Scientist: The target is the molecular chaperone Tir from Spirochaetota, possibly a single domain of it.

Target sequence: MNVERIERYLLALAVTYEKVSEDVWIINDPDKGLNQIVLFVDESLLTVRTKVMNYPVTDDKKSLRLFRELLQLNRDLVHGAYAIEDDYIILMDTLELETMDREELQASLDAIGLGLAEHYDRLKQFLPGHEQEA

Starting minibinder: MTDEEKYEEIARDFPGYFKSAEQAKKIYEKLSERYPDKFDPEGGPDALYFESNILQHDPELKAIFDEVKAEVQ

Here is the predicted structure of the unmutated complex.
């Protein structure tokens, strides 16, 4: 029943998605700025997750600066949070399935896409090829 | 991960922008050659992955990306 409700919401939001298992969907809708967003159900929660970048820790000082930046950026996010998953930095949100409606799912998806765009300039300094500035 | 594995990941995660890992690599090489101020030559696939997440929200980067993509097979 929750699985069918999630699909009804995705259809109503007119996002392009693929169902990859009973509990897992992948959204790829580049016209809406939604790329490889994984939705999965775990008991009472819907997790919305996307990979931001690879970041294996190789330099403790640079990593400390990045992780501090991510914690500060988490205060700006209306929905979701940056997190570390293996060697990845991800954006993720969790929604309570019983109370979630279509508007909450849309807000979560929008926040992930817009959050990354708004944070681009602050995060790009941690990409390879960027020289340290003062 | 190797750079080849990272470009394979890019093609998998952004199928709306890239048809293959080889195309993704060629696109980034040309982007960094023509627009090094926006796409650093040292950035490689890690930079491309991050930038692909934001293209629809940055019209200037998107326009540059589309110009270069149209020239790459």
């Amino acid at each position: 029943m929750n699985v069918e409700r999630i699909e009804r919401y995705l259809l109503a939001l007119a996002v392009t998605y693929e169902k990859v298992s009973e509990d897992v969907w992948i959204i790829n809708d580049p016209d809406k700025g939604l790329n490889q967003i994984v939705l999965f159900v775990d008991e009472s929660l819907l997790t919305v997750r996307t990979k931001v970048m690879n970041y294996p820790v190789t330099d403790d000082k640079k990593s400390l600066r990045l992780f501090r930046e991510l914690l500060q950026l988490n205060r700006d996010l209306v929905h979701g949070a940056y997190a570390i998953e293996d060697d990845y930095i991800i954006l993720m949100d969790t929604l309570e399935l019983e109370t979630m409606d279509r508007e909450e799912l849309q807000a979560s998806l929008d926040a992930i896409g817009l959050g990354l765009a708004e944070h681009y300039d602050r995060l790009k300094q941690f990409l390879p090829g960027h020289e340290q500035e003062a | 991960m190797t750079d080849e594995e990272k470009y394979e990941e890019i093609a998998r995660d952004f199928p709306g922008y890239f048809k293959s890992a080889e195309q993704a690599k060629k696109i980034y090489e040309k982007l960094s050659e023509r627009y090094p101020d926006k796409f650093d030559p040292e950035g490689g696939p890690d930079a491309l992955y991050f930038e692909s997440n934001i293209l629809q929200h940055d019209p200037e980067l998107k326009a540059i990306f589309d110009e270069v993509k149209a020239e790459v097979q």

All structures and binding changes here are computed predictions, not laboratory measurements.

What happens with binder glutamate 9 to arginine and aspartate 46 to glutamate?

Colleague: Glu9 forms a salt bridge with target Lys51, while Asp46 hydrogen-bonds to target Asn54 and rests against Pro128. Predicted affinity falls, and the model cannot place this variant reliably. Arginine may repel Lys51, or the longer acid may fit poorly beside Asn54, but the effects can't be separated.

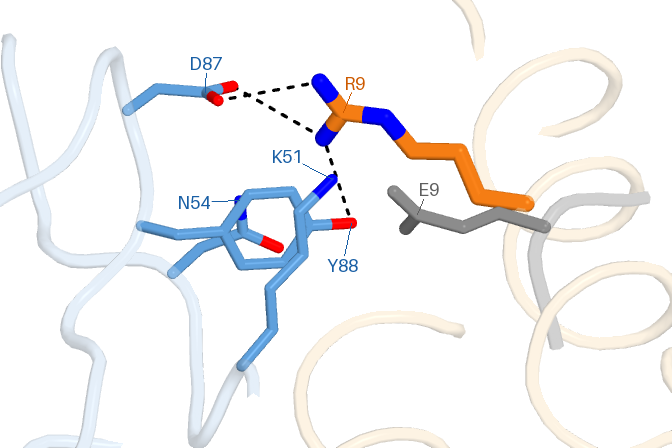
Glutamate 9 to arginine near target Lys51, Asn54 and Tyr88, with the old side chain gray, the new one orange and target residues blue. In every panel, a dashed line is a polar contact in that particular model; the description keeps to bonds found in a majority of the models.

Scientist: How about aspartate 13 to leucine with glutamate 51 to isoleucine?

Colleague: Asp13 lies against target Gln36, and Glu51, in the binder's third helix, hydrogen-bonds to target Tyr120. The modelled interaction gets weaker. Both new side chains reach the same partners, but isoleucine cannot make that hydrogen bond, which may be the cost. New hydrogen bonds appear elsewhere, while binder Pro15, Tyr17 and Tyr49 lose contacts.

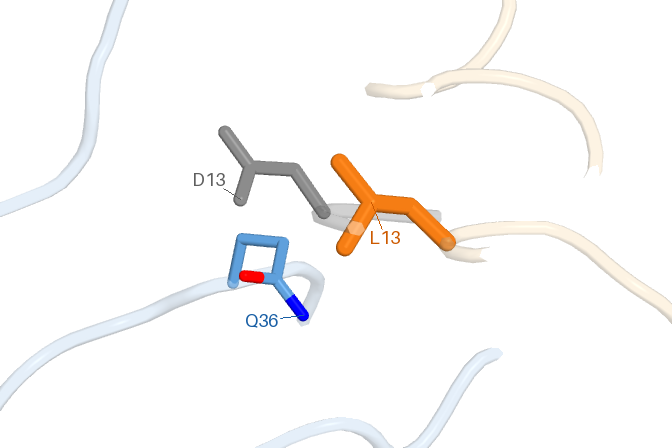
Aspartate 13 to leucine, beside target Gln36.

Scientist: And leucine 61 to tyrosine?

Colleague: Leu61, in the binder's fourth helix, leans on target Tyr120. Predicted affinity is essentially unchanged. The tyrosine meets the same residue, so its ring and hydroxyl seem to add little. The parent sequence, our best so far, is still the starting one.

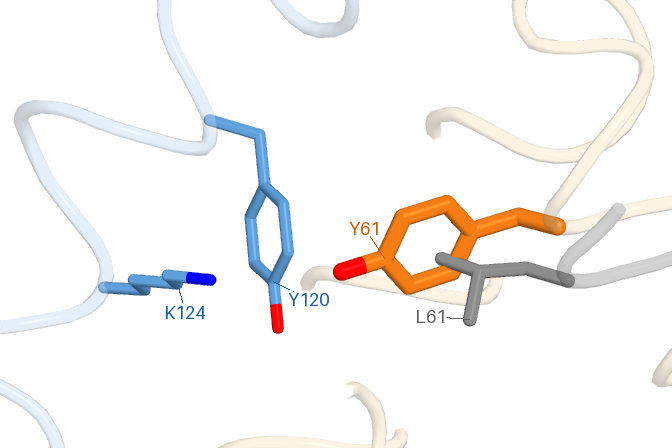
Leucine 61 to tyrosine, with target Tyr120 and Lys124.

Scientist: What about arginine 12 to glutamate and glutamate 42 to alanine?

Colleague: Arg12 only grazes target Gln36, and Glu42 brushes the target loop at Pro128 and Gly129. The modelled interaction stays about the same, so neither is kept. The new residues are just as peripheral, which may be why reversing one charge and removing another matters so little.

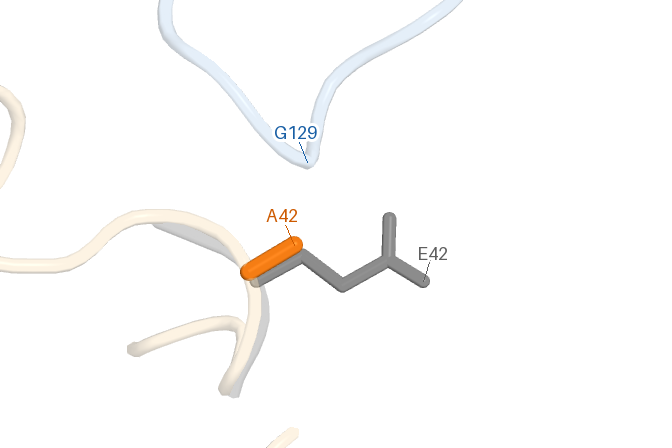
Glutamate 42 to alanine, near target Gly129.

Scientist: Suppose we take lysine 6 to isoleucine and histidine 57 to arginine?

Colleague: Lys6 hardly reaches target Asn54, while His57 sits in a binder loop against target Gly113 and Ala117. The variant is about as likely to bind, by the model, and isn't adopted. Arg57 hydrogen-bonds to the backbone of target Lys32 and Gly113, and binder Glu9 gains a bond to target Tyr88. However, binder Gln56 loses its bond to target Pro30, so gains and losses may cancel.

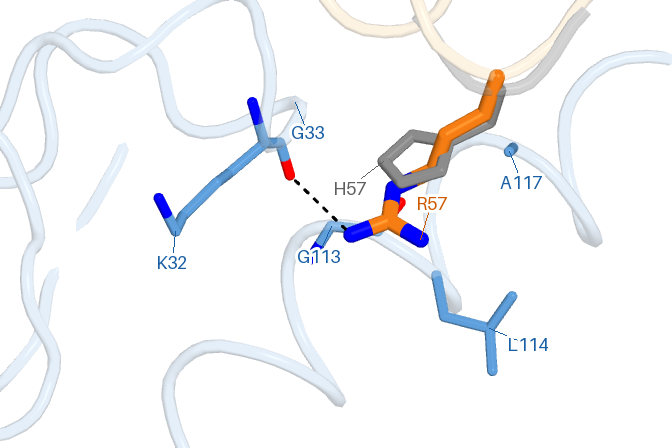
Histidine 57 to arginine, among target Lys32, Gly113, Leu114 and Ala117.

Scientist: What does alanine 47 to methionine do?

Colleague: Ala47, in the third helix, makes only glancing contact with target Leu127. The replacement is expected to reduce affinity, and the binder's position becomes uncertain. There may be no room for a long side chain here, though I have no dependable contacts to confirm that.

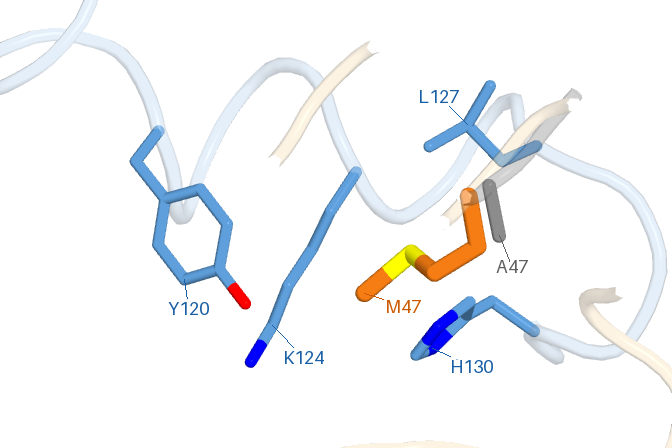
Alanine 47 to methionine, near target Tyr120, Lys124 and Leu127.

Scientist: And aspartate 46 to histidine, alone?

Colleague: That is the binder residue bonded to target Asn54, beside Pro128. The modelled interaction gets weaker, with no trustworthy arrangement of the complex. Histidine can form hydrogen bonds too, so I infer that aspartate's short reach or negative charge matters.

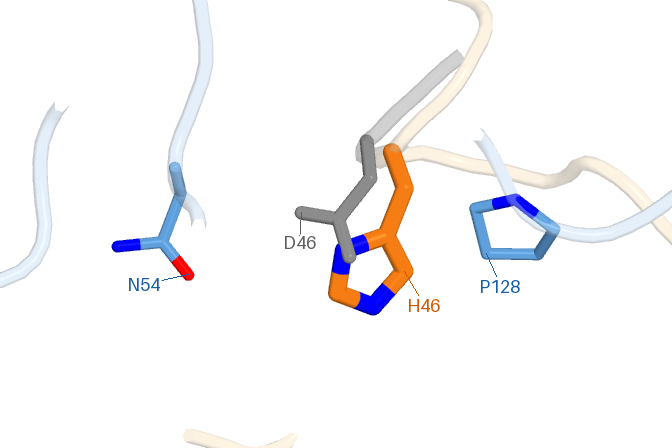
Aspartate 46 to histidine, with target Asn54 and Pro128.

Scientist: How does glutamate 42 to lysine fare with aspartate 58 to asparagine?

Colleague: Glu42 skims target Pro128 and Gly129, and Asp58 has no consistent partner. Predicted affinity rises, and this becomes the parent sequence. Lys42 remains marginal, Asn58 just reaches target Tyr120, and binder Gln56 loses its bond to target Pro30. Those contacts don't explain the gain. Shedding negative charge near an acidic target might help, but neither replacement can take the credit alone.

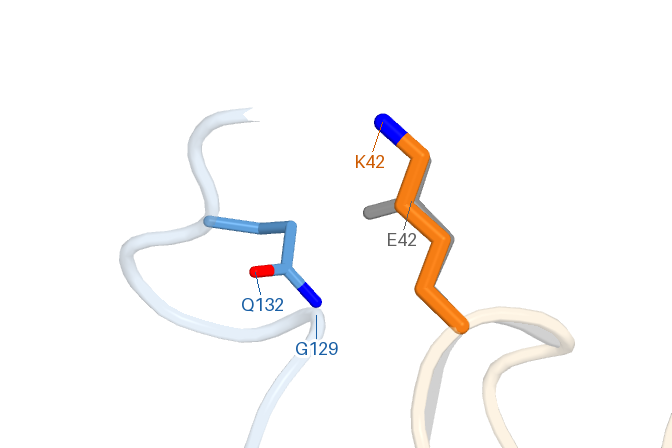
Glutamate 42 to lysine, near target Gly129 and Gln132.

Scientist: What about glutamate 9 to glutamine?

Colleague: In the current parent sequence, Glu9 pairs with target Lys51 and hydrogen-bonds to Tyr88. This variant is less likely to bind, by the model. Gln9 keeps the Tyr88 bond but loses Lys51. Since the side chains are nearly the same shape, the charge probably matters, which also fits the variant containing arginine here.

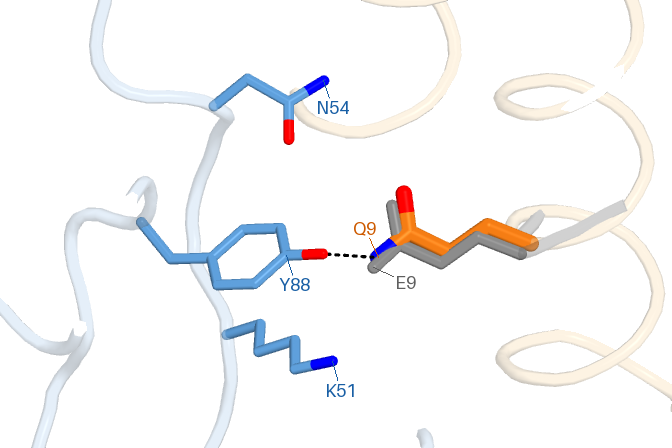
Glutamate 9 to glutamine, with target Lys51, Asn54 and Tyr88.

Scientist: And lysine 42 to aspartate with phenylalanine 50 to isoleucine?

Colleague: Lys42 is at the fringe, by target Pro128 and Gly129. Phe50, in the third helix, nestles among target Val52, Met53, Tyr120, Leu123, Lys124 and Leu127. The modelled interaction gets stronger, and both replacements are carried forward. Ile50 keeps those neighbors except Lys124, and binder Leu61 leaves target Tyr120. A smaller aliphatic side chain may suit this largely hydrophobic pocket, though Asp42 could contribute despite remaining peripheral. Evidently, position 42 need not be positive.

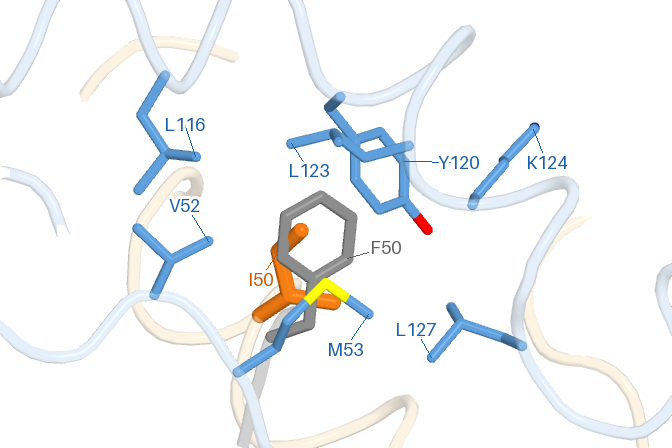
Phenylalanine 50 to isoleucine, among target Val52, Met53, Tyr120, Leu123, Lys124 and Leu127.

Scientist: What comes of lysine 6 to valine and histidine 57 to methionine?

Colleague: Lys6 is on the margin near target Asn54, and His57 now rests on target Ala117. Together they are expected to reduce affinity. Both new residues keep those contacts, but binder Glu9 fits less closely against target Lys51, and binder Ile50 loses target Val52. That suggests a small shift of the binder, which either replacement could cause.

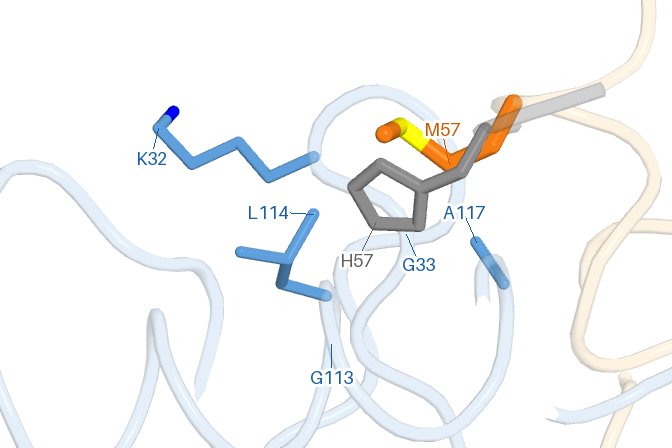
Histidine 57 to methionine, near target Gly113, Leu114 and Ala117.

Scientist: What if histidine 57 to methionine comes with tyrosine 49 to glutamine?

Colleague: His57 contacts target Ala117, and Tyr49 lies across Lys51 and Val52 on a target strand. Predicted affinity falls sharply. Met57 stays on Ala117, but Gln49 reaches only Lys51, and binder Ile50 also loses Val52. The drop exceeds that of the previous Met57 variant, which points toward the missing aromatic ring without isolating it.

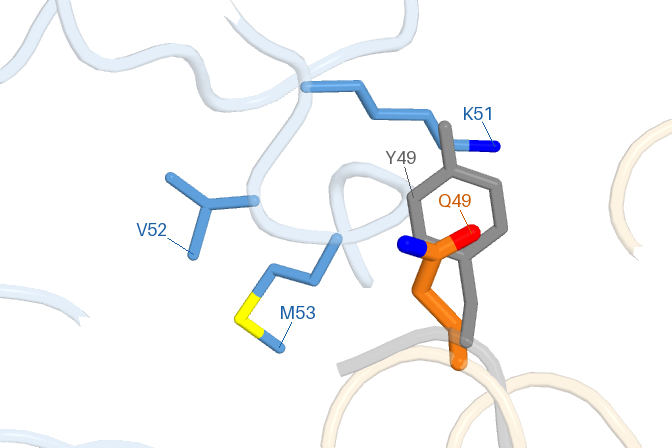
Tyrosine 49 to glutamine, beside target Lys51, Val52 and Met53.

Scientist: How about glutamate 51 to arginine?

Colleague: Glu51 lies against target Tyr120 and hydrogen-bonds to it. The variant is much less likely to bind, by the model, which finds no convincing placement for it. Glutamate can accept a hydrogen bond from the tyrosine hydroxyl, whereas arginine is a longer, positively charged donor. Together with the isoleucine variant, this suggests an acceptor belongs here.

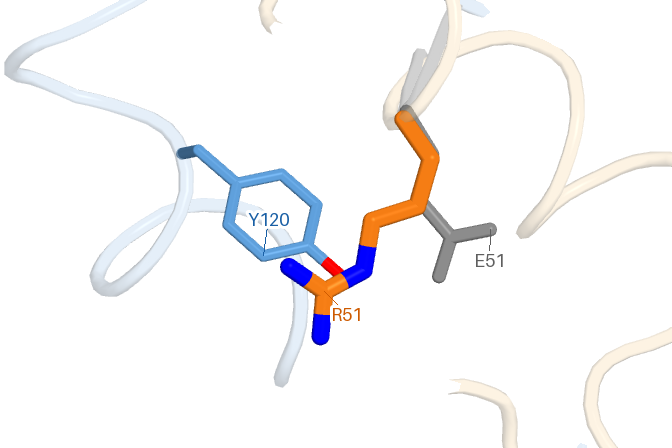
Glutamate 51 to arginine, next to target Tyr120.

Scientist: And proline 15 to aspartate with isoleucine 50 to valine?

Colleague: Pro15, in a binder loop, touches target Asn28, and Ile50 occupies the hydrophobic pocket. The modelled interaction weakens. Asp15 finds no lasting partner, binder Tyr17 leaves target Pro30, and Val50 no longer reaches target Val52 or Leu123. Valine may underfill the pocket, and losing the rigid proline may loosen the loop.

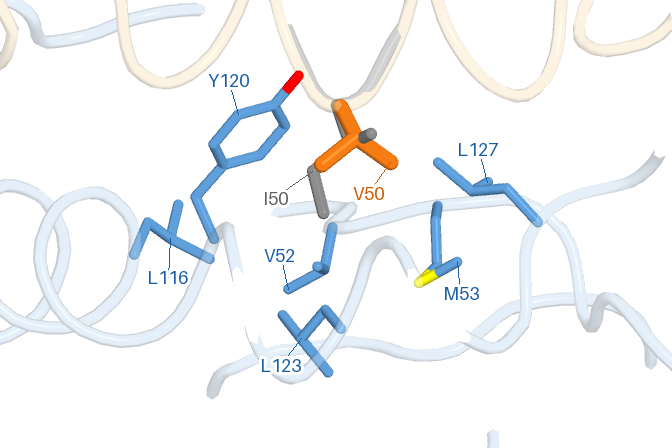
Isoleucine 50 to valine, among target Val52, Met53, Tyr120, Leu123 and Leu127.

Scientist: What happens with phenylalanine 14 to tyrosine and glutamine 56 to asparagine?

Colleague: Phe14 rests on target Asn35. Gln56 now hydrogen-bonds to the backbone of target Asp31 and touches Gly33. This pair is expected to reduce affinity greatly. Tyr14 keeps Asn35, but Asn56 switches to the backbone of target Pro30, and binder Glu51 loses its bond to target Tyr120. The shorter amide may pull the binder out of position, although the added hydroxyl could also be responsible.

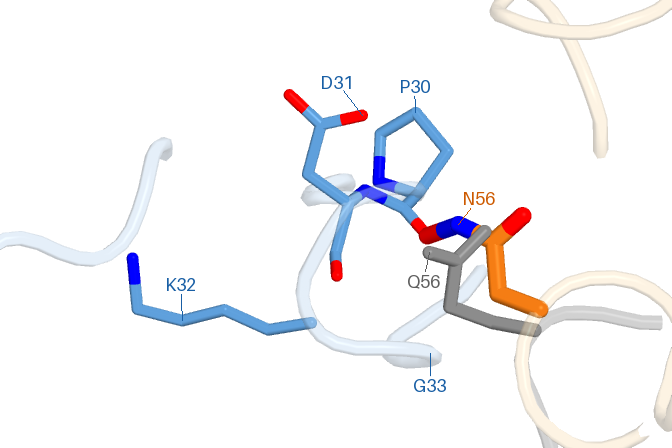
Glutamine 56 to asparagine, with target Pro30, Asp31, Lys32 and Gly33.

Scientist: What about tyrosine 49 to glutamate?

Colleague: Tyr49 is the ring covering target Lys51 and Val52. The modelled interaction gets far weaker. Glu49 makes a salt bridge with Lys51, yet both it and binder Ile50 lose Val52, and binder Glu9 sits less snugly against Lys51. As with glutamine, a flexible polar side chain seems a poor substitute for the broad ring, even with a new charge pair.

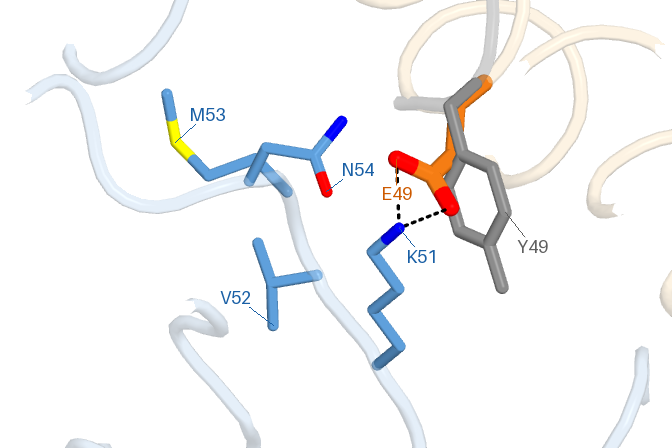
Tyrosine 49 to glutamate, near target Lys51, Val52 and Met53.

Scientist: And isoleucine 50 to leucine?

Colleague: Ile50 contacts target Val52, Met53, Tyr120, Leu123 and Leu127. Predicted affinity rises, giving a new parent sequence. Leu50 gives up Val52 and Leu127 but reaches Lys124. Meanwhile binder His57 meets target Leu114, and binder Leu61 returns to target Tyr120. Leucine is the same size as isoleucine but branches farther from the backbone, so it may suit the helix better and seat it more closely against the target's helix.

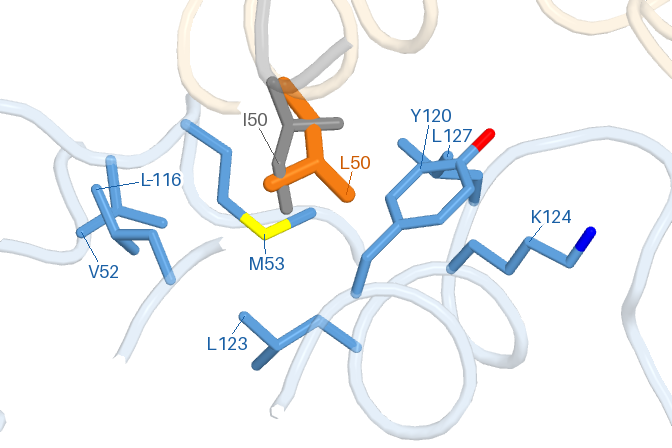
Isoleucine 50 to leucine, among target Met53, Tyr120, Leu123, Lys124 and Leu127.

Scientist: How do lysine 6 to methionine and glutamine 56 to asparagine fare?

Colleague: Lys6 only brushes target Asn54, while Gln56 bonds to the backbone of target Asp31 and touches Gly33. By the model, binding becomes far less likely. Met6 settles against Asn54, and Asn56 keeps the Asp31 bond but loses Gly33. Binder Glu9, Leu50 and His57 lose close contacts too. Both Asn56 variants drop steeply, suggesting that glutamine's length matters, though each includes another replacement.

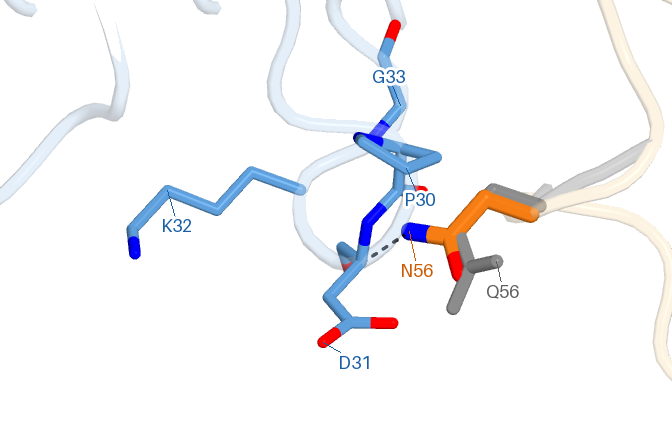
Glutamine 56 to asparagine, beside target Pro30, Asp31 and Gly33.

Scientist: What about aspartate 40 to asparagine with aspartate 46 to leucine?

Colleague: Asp40 skims target Gly129 and His130, and Asp46 hydrogen-bonds to target Asn54. Predicted affinity falls steeply. Asn40 stays peripheral, while Leu46 lies against Asn54 and Pro128 but cannot supply the hydrogen bond. Binder Asp13 gains a salt bridge to target Lys51, apparently without compensating. Given the earlier variants at position 46, I suspect the loss of that aspartate, though Asn40 may share the blame.

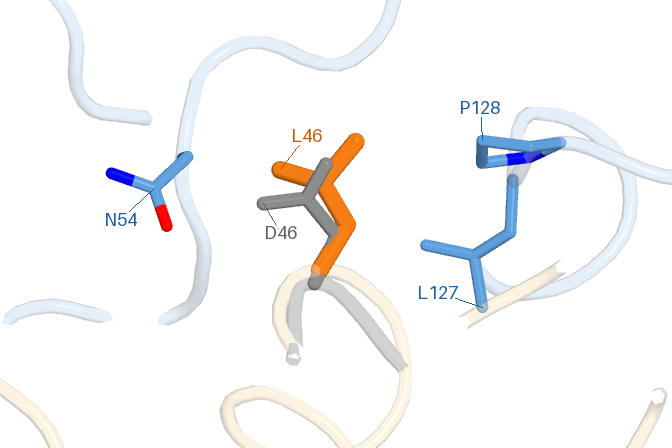
Aspartate 46 to leucine, with target Asn54, Leu127 and Pro128.

Scientist: Which design is best overall?

Colleague: It is the one carrying glutamate 42 to aspartate, phenylalanine 50 to leucine and aspartate 58 to asparagine. Its predicted affinity is far above that of the starting design, and its interface is modelled with confidence.

Final sequence: MTDEEKYEEIARDFPGYFKSAEQAKKIYEKLSERYPDKFDPDGGPDALYLESNILQHNPELKAIFDEVKAEVQ

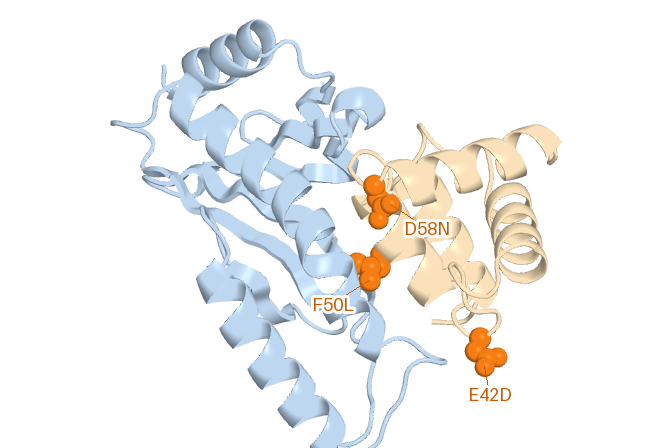
The whole final complex, with the target pale blue, the binder pale orange and side chains that differ from the start as orange spheres.

Scientist: So what does this target want from a binder?

Colleague: The predictions favor an interface built around the binder's third helix. Position 50 suits a medium-sized hydrophobic side chain, preferably leucine, against target Met53, Tyr120 and Leu123. Position 49 favors an aromatic ring over target Lys51 and Val52. Binder Asn53 bonds to that strand's backbone and binder Ile54 lies against target Leu116, Ala117 and Tyr120, though no variant tests either.

Around that core, the predictions favor specific polar partners: binder Glu9 for target Lys51 and Tyr88, binder Asp46 for target Asn54, binder Glu51 for target Tyr120, and probably binder Gln56 for the backbone at target Asp31. Binder positions 12, 42 and 61 look more tolerant, and position 57 appears to accept histidine or arginine.

They argue against removing those acids, enlarging binder Ala47 or putting a flexible polar side chain at position 49. Less certainly, they disfavor shortening Gln56 or shrinking position 50 to valine. A new salt bridge or hydrogen bond is not enough to raise predicted affinity when established contacts are lost along the way.